The target is peptide deformylase.

Target sequence: MAIRNIRKIGDDVLRKKCKEITEITPRDLVLIKDMAETMYAADGVGLAAPQVGILKRLFVIDIRDEEGLMVFINPEILETSGSQIDDEGCLSVPGESCEVERPNYVKVRAFNEKGEQFILEAEGLLARAVLHENDHLNGVLYVDYRK

Starting nanobody, numbered sequentially along the chain: QVQLVESGGGLVQAGDSLRLSCAASGRTDSIKNTAWFRQAPGKEREFVAAIRSSDGKTYYADSVRGRFTISKDNAKNTVNLRMNSLKSEDTAIYYCAASEYIILRAGRRADTYDYWGQGTQVTVSS

Backbone model:
């Protein structure tokens, strides 16, 4: 396991679209472990693969609840509803935050690191985290929503 | 390819206990999550409890917290709901639901579930 370098705003990699993972390889499993360790070392609740320079449709989330680390491979947002407004920050935009309006609820389908398909129904902070990390896979940063 | 049949409903008095069972048949190895929902007259179905097959993790609606227990009996291919300290507000048709997807955070929405039983009536009198 290794700490990876977190790419910062201005780096072109953060603006590119990520590609789907068609087969989960041993290297992908190492990447997932490194991303989780990198996220924890930075006191983050989420990290997407482009933030460590890898253009794959993969992110990890741990909001420190009973579910622990969640791994999202090839996520697909199925539904959003409701609204919330709260401060958002990003490990790729250090020292900044701003209020961002997002849906309060999200239903997302993804694969875990074992290649098993799952559905997550998320609200509040977890919904915000899912949508934030999913945006990274499409080259979108939370600062794009600033007024 | 999955069939669910609920049993164990009936008429009871407030404060009583009941045990509902959900028997699964067909391709039961494909079931990843099982839940109980209920529907009172004139209301929409609401989440009651869920259990995830892979690790046995359980989830409960706030209205039943501490009173209801969901469990799985692997030998009988059943998921059970033990309902203690029943109240008149618990009167409803109770439905078993199952999903072929792993559902994180309980799957509190009915439209997330693939398979449904026909329901069993629970009536709690004062």
């Amino acid at each position: 396991m290794a700490i990876r370098n977190i790419r910062k705003i201005g780096d072109d990699v953060l603006r590119k679209k990520c590609k789907e993972i068609t087969e989960i390889t041993p290297r992908d499993l190492v990447l997932i472990k490194d991303m989780a360790e990198t996220m924890y070392a930075a006191d983050g609740v989420g990290l997407a693969a482009p933030q460590v320079g890898i253009l794959k449709r993969l992110f990890v989330i741990d909001i420190r609840d009973e579910e622990g680390l969640m791994v999202f491979i090839n996520p697909e947002i199925l539904e959003t509803s409701g609204s919330q407004i709260d401060d958002e920050g990003c490990l790729s935009v250090p020292g900044e935050s701003c209020e961002v309006e997002r849906p309060n609820y999200v239903k997302v389908r993804a694969f875990n690191e074992k290649g098993e398909q799952f559905i997550l129904e998320a609200e509040g902070l977890l919904a915000r985290a899912v949508l934030h990390e999913n945006d990274h896979l499409n080259g979108v940063l939370y600062v794009d929503y600033r007024k | 390819q999955v069939q669910l049949v609920e049993s164990g409903g009936g008429l009871v008095q407030a404060g009583d206990s009941l045990r509902l069972s959900c028997a699964a048949s067909g391709r039961t190895d494909s079931i990843k999550n099982t839940a109980w929902f209920r529907q009172a007259p004139g209301k929409e179905r609401e989440f009651v409890a869920a259990i995830r097959s892979s690790d046995g993790k359980t989830y409960y609606a706030d209205s039943v917290r501490g009173r209801f227990t969901i469990s799985k009996d692997n030998a009988k291919n059943t998921v059970n709901l033990r309902m203690n300290s029943l109240k008149s507000e618990d009167t409803a048709i109770y439905y078993c639901a199952a999903s072929e997807y792993i559902i994180l955070r309980a799957g509190r929405r009915a439209d997330t579930y693939d398979y449904w039983g026909q329901g069993t009536q629970v009536t709690v009198s004062s």

All structures and outcomes here are computed rather than measured, with effects on binding judged from how the predicted complexes score.

Problem. In round 1, how does Y101G+I103Y+D111S+T112D, all in the binder's CDR3, compare with the starting design?

Solution. Predicted binding is much weaker, and the model finds no reliable pose. In the parent, Y101 rests against target R109, Q117 and I119, D111 forms a salt bridge with target K107, and T112 hydrogen-bonds to target K107 and E121. Glycine removes the ring, and aspartate at 112 could repel E121, but the effects cannot be separated.

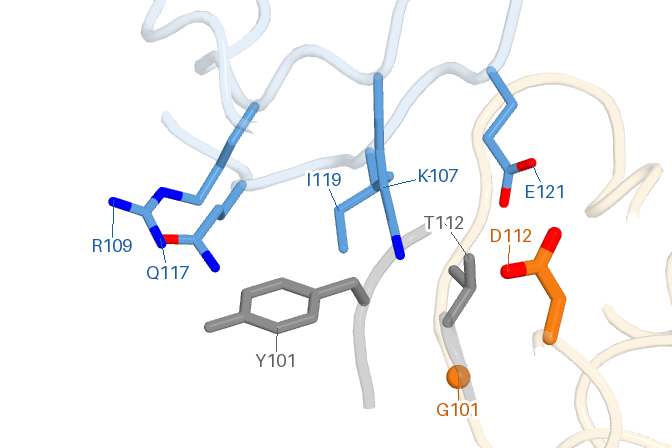
T112D and Y101G beside target K107, R109, I119 and E121, with old side chains gray, new ones orange and target residues blue. Each close-up shows one of several predicted models, with close polar atoms joined by dashes; the text follows the consensus of the predictions, so the two can differ.

Problem. Round 2 makes L104V+R109S in CDR3. What happens?

Solution. Computed binding goes down. Binder V104 keeps the backbone hydrogen bond to target I119 but touches E67 instead of M70. Binder R109 had a salt bridge with target E79 and contacts with Y105 and E121; serine replaces these with a hydrogen bond to K107, while binder T112 loses its own bond to that lysine.

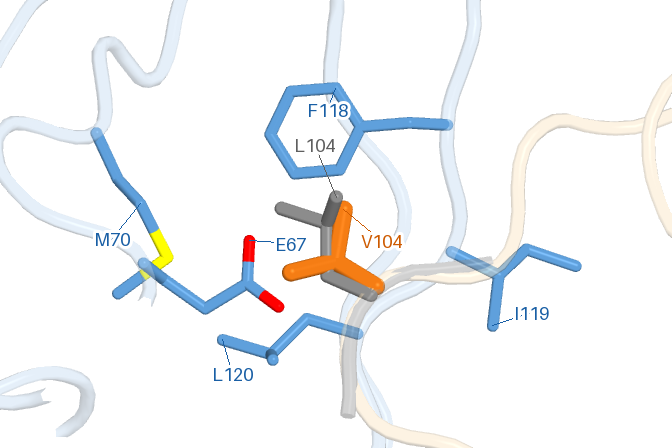
L104V with target E67, M70, F118, I119 and L120.

Problem. What does I102L+L104I do to CDR3 in round 3?

Solution. The pair is predicted to weaken binding. Binder L102 keeps the isoleucine's contacts with target E116, F118 and I119, while I104 trades target M70 for E67. Both changes only rearrange a hydrophobic side chain, and the contacts do not clearly explain the decline.

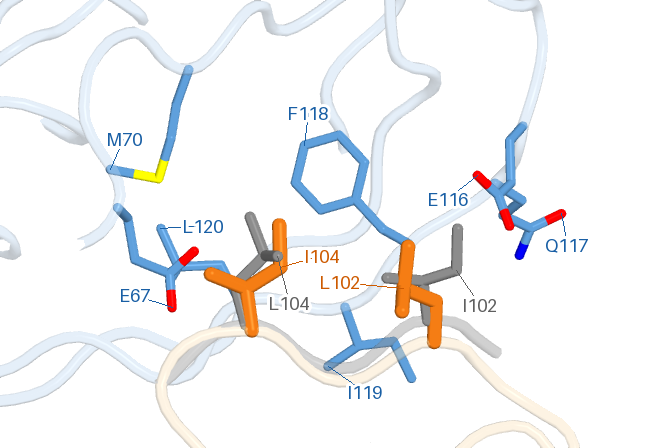
L104I and I102L with target E67, M70, E116, F118 and L120.

Problem. How does round 4 fare with G107N+R109A in CDR3?

Solution. This design is less likely to bind, by the model. Binder N107, like the glycine, only grazes target E121. A109 keeps the backbone bond to E121 but cannot pair with target E79 or reach Y105, and binder R108 loses its backbone bond to E121. Losing these without replacement may be the cost.

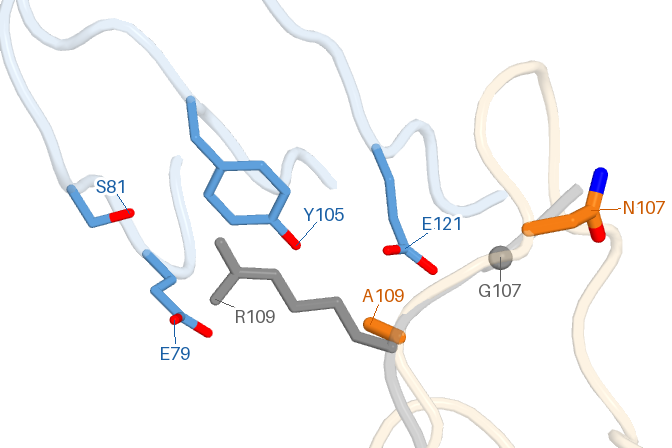
R109A and G107N with target E79, S81, Y105 and E121.

Problem. Round 5 tries Y101F+I103T+G107S+R109V, again in CDR3. What is the result?

Solution. Computed binding drops sharply, with no dependable placement on the target. Binder I103 and G107 had only marginal contacts, Y101 loses its hydroxyl, and valine at 109 cannot form the salt bridge with target E79. No single cause can be identified.

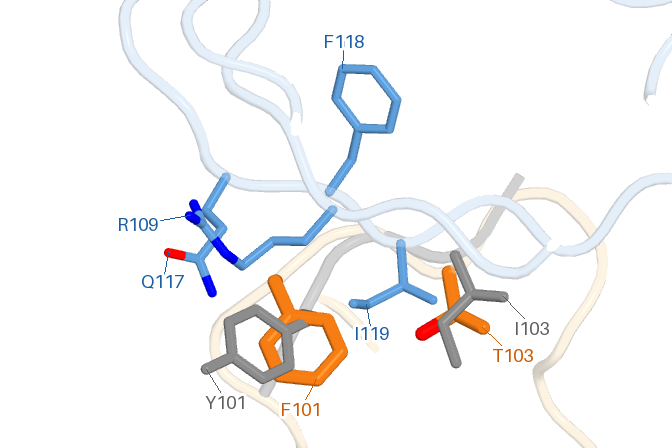
Y101F and I103T with target R109, Q117, F118 and I119.

Problem. In round 6, what follows from K57R+Y101T+I102L+R105V, spanning CDR2 and CDR3?

Solution. Predicted binding is about the same, so the parent stays. Binder R57 preserves the lysine's bonds to target E66 and E67, T101 lies against F118 and I119, and L102 keeps the earlier contacts. V105 gives up the salt bridge with target D65 and the contact with L126, but gains packing and a backbone bond with E67. Binder K32 also pairs with target E116, so gains may offset losses.

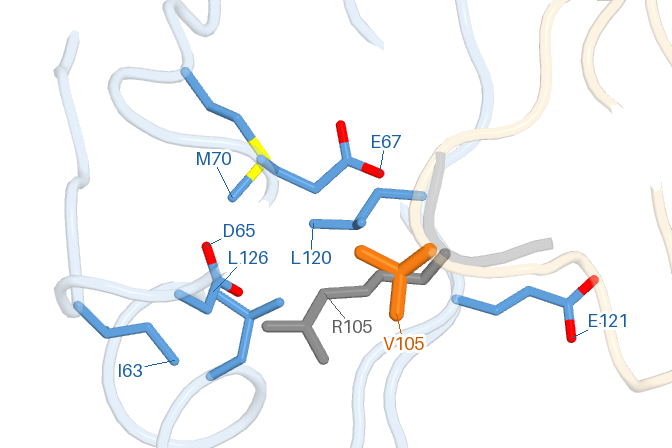
R105V with target D65, E67, L120 and L126.

Problem. Round 7 combines L104V+A106P+R109S+T112S in CDR3. How does it compare?

Solution. Predicted binding is stronger, and this design becomes the parent. Binder V104 now makes backbone hydrogen bonds to target E121 as well as I119. S109 gives up the E79 salt bridge but bonds to target Y105 and, through the backbone, E121; S112 retains only the bond to K107.

L104V+R109S alone was unfavorable in round 2, so adding A106P+T112S turns the prediction around. P106 hardly contacts the target, but proline restricts the backbone and may hold the loop in a suitable shape. Its share cannot be separated from that of S112.

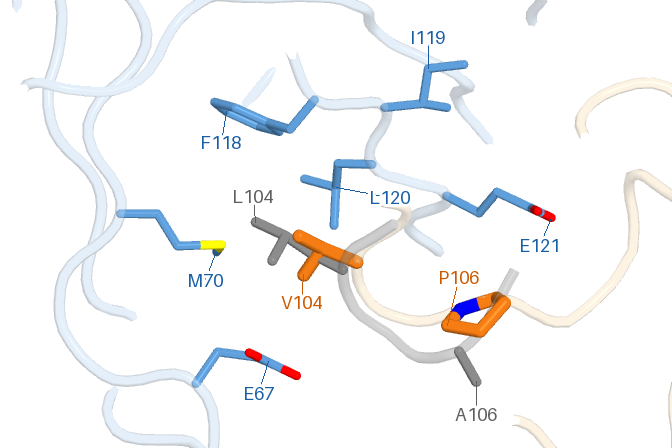
L104V and A106P with target E67, I119, L120 and E121.

Problem. What does round 8's Y101F+V104T do in CDR3?

Solution. It is predicted to weaken binding greatly. Binder F101 adds a contact with target I119, but T104 leaves E67 and L120 for F118 and loses the backbone bond to E121. Threonine is shaped like valine, yet its hydroxyl may be a poor match for this hydrophobic patch.

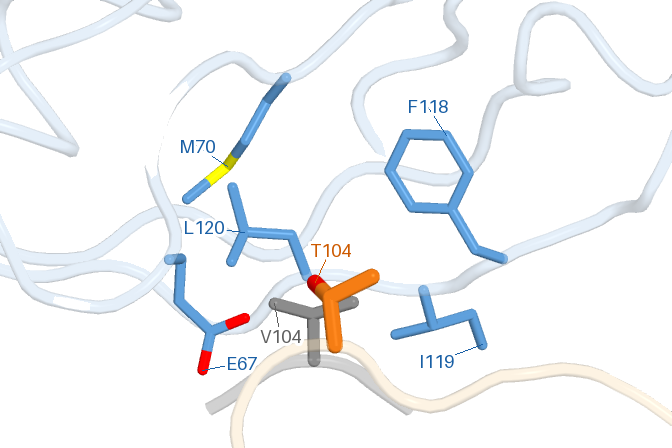
V104T with target E67, F118, I119 and L120.

Problem. Round 9 uses Y101F+V104A instead. Where does that lead?

Solution. Computed binding again falls far below the parent's. Binder A104 loses the same contacts as threonine, and F101 again reaches target I119. Alanine may be too small to fill the space by target L120, although Y101F is common to both rounds and could be responsible too.

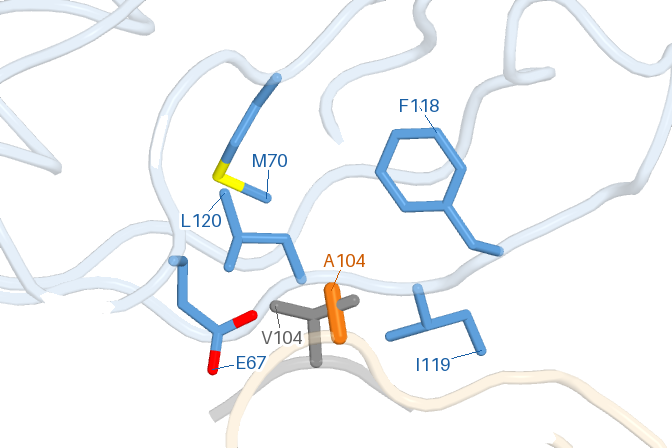
V104A with target E67, F118, I119 and L120.

Problem. In round 10, how do CDR2 and CDR3 respond to K57Y+I103L?

Solution. The design is far less likely to bind, by the model, which cannot settle on a pose. Binder K57 lay against target E66 and E67, while I103 only brushed I119 and E121. Removing a positive charge beside these glutamates may matter, since arginine was tolerated at 57, but I103L could also contribute.

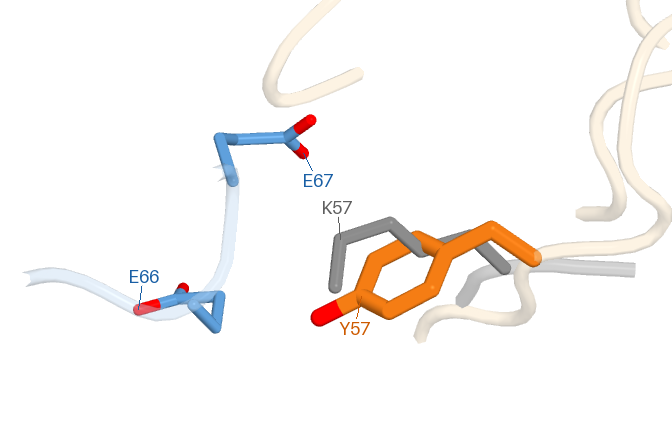
K57Y with target E66 and E67.

Problem. Round 11 pairs Y59L in CDR2 with R108Y in CDR3. What is the effect?

Solution. The pair is computed to be strongly unfavorable, and no trustworthy complex emerges. Leucine cannot make binder Y59's hydrogen bond to target E67. Binder R108 had contacted target Y105 and E121, and tyrosine removes its positive charge from an acidic area. Either loss could matter.

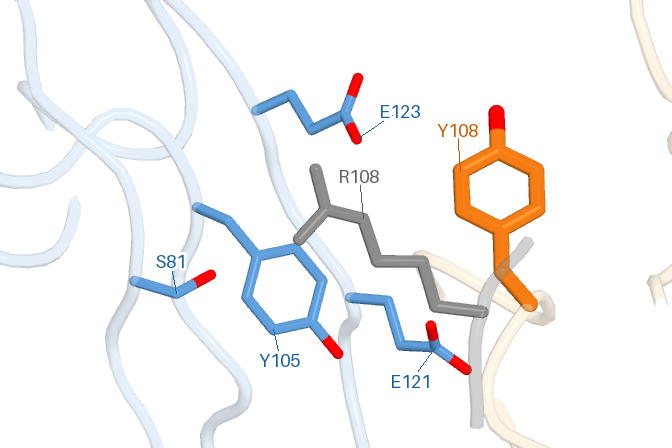
R108Y, laid onto the parent's pose, with target S81, Y105, E121 and E123.

Problem. What comes of N33S in CDR1 plus A110L in CDR3 in round 12?

Solution. Computed binding goes up, and both changes are carried forward. Neither position contacts the target consistently, before or after. Elsewhere, binder Y101 regains target R109 and I119, I102 adds a backbone bond to Q117, and S112 loses its bond to K107. The benefit is presumably indirect, perhaps through how CDR3 sits on the nanobody.

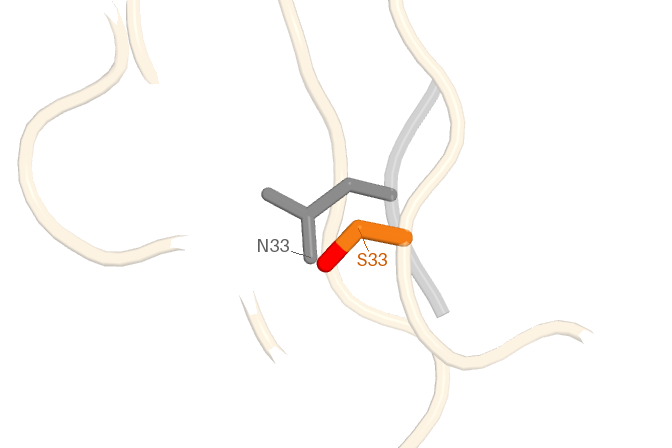
N33S, with no target residue near enough to be drawn.

Problem. Round 13 introduces R52T in CDR2 and G107R in CDR3. How does it do?

Solution. The pair is predicted to strengthen binding and gives the new parent. Binder R52 had by now only a faint contact with target E67, and T52 has no steady partner. Binder R107 keeps the glycine's backbone bond to target E121, lies against E121 and E123, and forms a salt bridge with E123. A long, positive side chain plausibly suits these glutamates, though it was not tested without R52T.

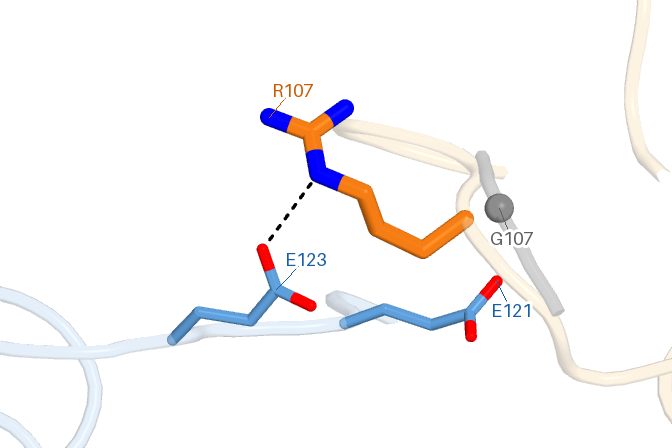
G107R with target E121 and E123.

Problem. In round 14, what happens with I103L+V104L+P106A+S112T in CDR3?

Solution. Predicted binding is much weaker. The changed residues keep most of their contacts, although binder L104 no longer touches target E67. Binder R107 stops packing against target E121 and E123, while R105 and R108 gain salt bridges with E67 and E123. The contacts do not account for so large a drop, but undoing most of round 7 may disturb the loop's shape.

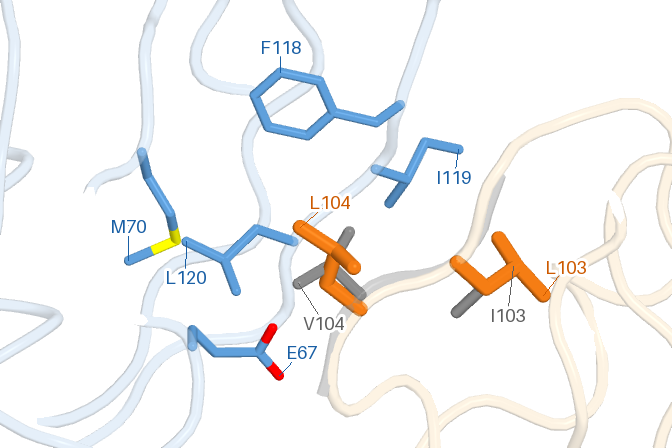
V104L and I103L with target E67, F118, I119 and L120.

Problem. How does I102M+S109K in CDR3 fare in round 15?

Solution. Computed binding goes down steeply. Binder M102 loses the contact with target E116 and the backbone bond to Q117. Binder K109 pairs with target E79 but gives up the serine's bonds to K107 and E121. Binder R108 loses its own salt bridge with E79, and binder D111 ends up near that like charge. The new ion pair thus appears only to displace an existing one.

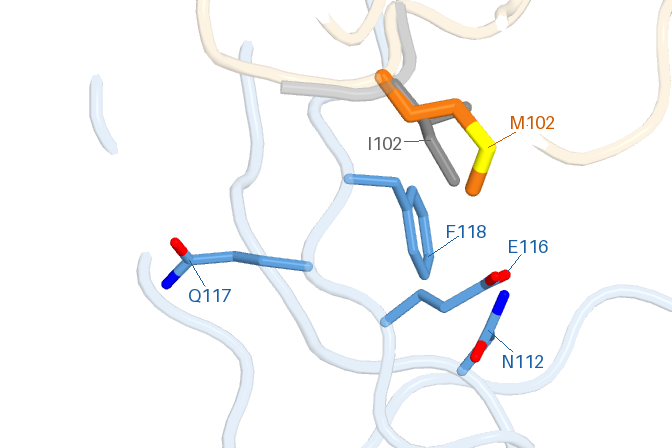
I102M with target E116, Q117 and F118.

The best design overall comes from round 13 and carries N33S+R52T+L104V+A106P+G107R+R109S+A110L+T112S. Its modelled interface is confident, and its predicted binding is much stronger than the starting design's.

Final sequence: QVQLVESGGGLVQAGDSLRLSCAASGRTDSIKSTAWFRQAPGKEREFVAAITSSDGKTYYADSVRGRFTISKDNAKNTVNLRMNSLKSEDTAIYYCAASEYIIVRPRRSLDSYDYWGQGTQVTVSS

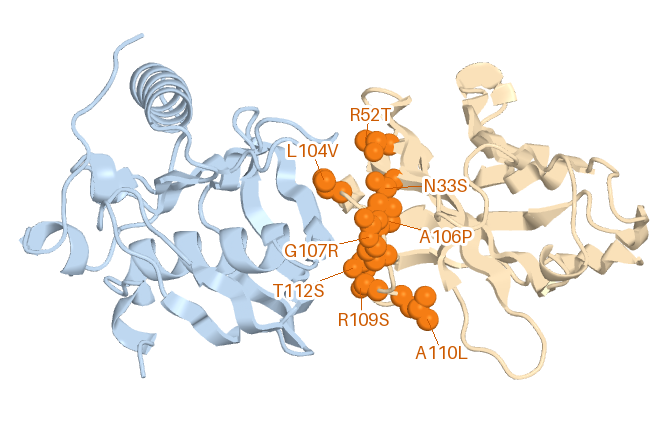
The whole final complex, target pale blue and binder pale orange, with side chains that differ from the start as orange spheres.

The predictions favor a CDR3 that lies along target Q117 to E121, held by backbone hydrogen bonds from binder I102 and V104. Branched hydrophobic side chains at binder 102 to 104 cover target F118, I119 and L120, with binder Y101 resting against target R109 and Q117. Valine at 104 and serine at 109 are favored when accompanied by P106 and S112.

Around this core, the model favors complementary charges: binder R105, R107 and R108 meet target D65, E123 and E79, and binder D111 meets target K107. In CDR2, it favors keeping Y59 to hydrogen-bond with target E67, and a positive residue at 57.

Judging from combined changes, the predictions argue against a polar or very small residue at binder 104, methionine at 102, tyrosine at 57 or 108, and a lysine at 109 that competes for target E79. Extra salt bridges do not ensure stronger predicted binding, and they seem to count for less than the fit of the whole loop.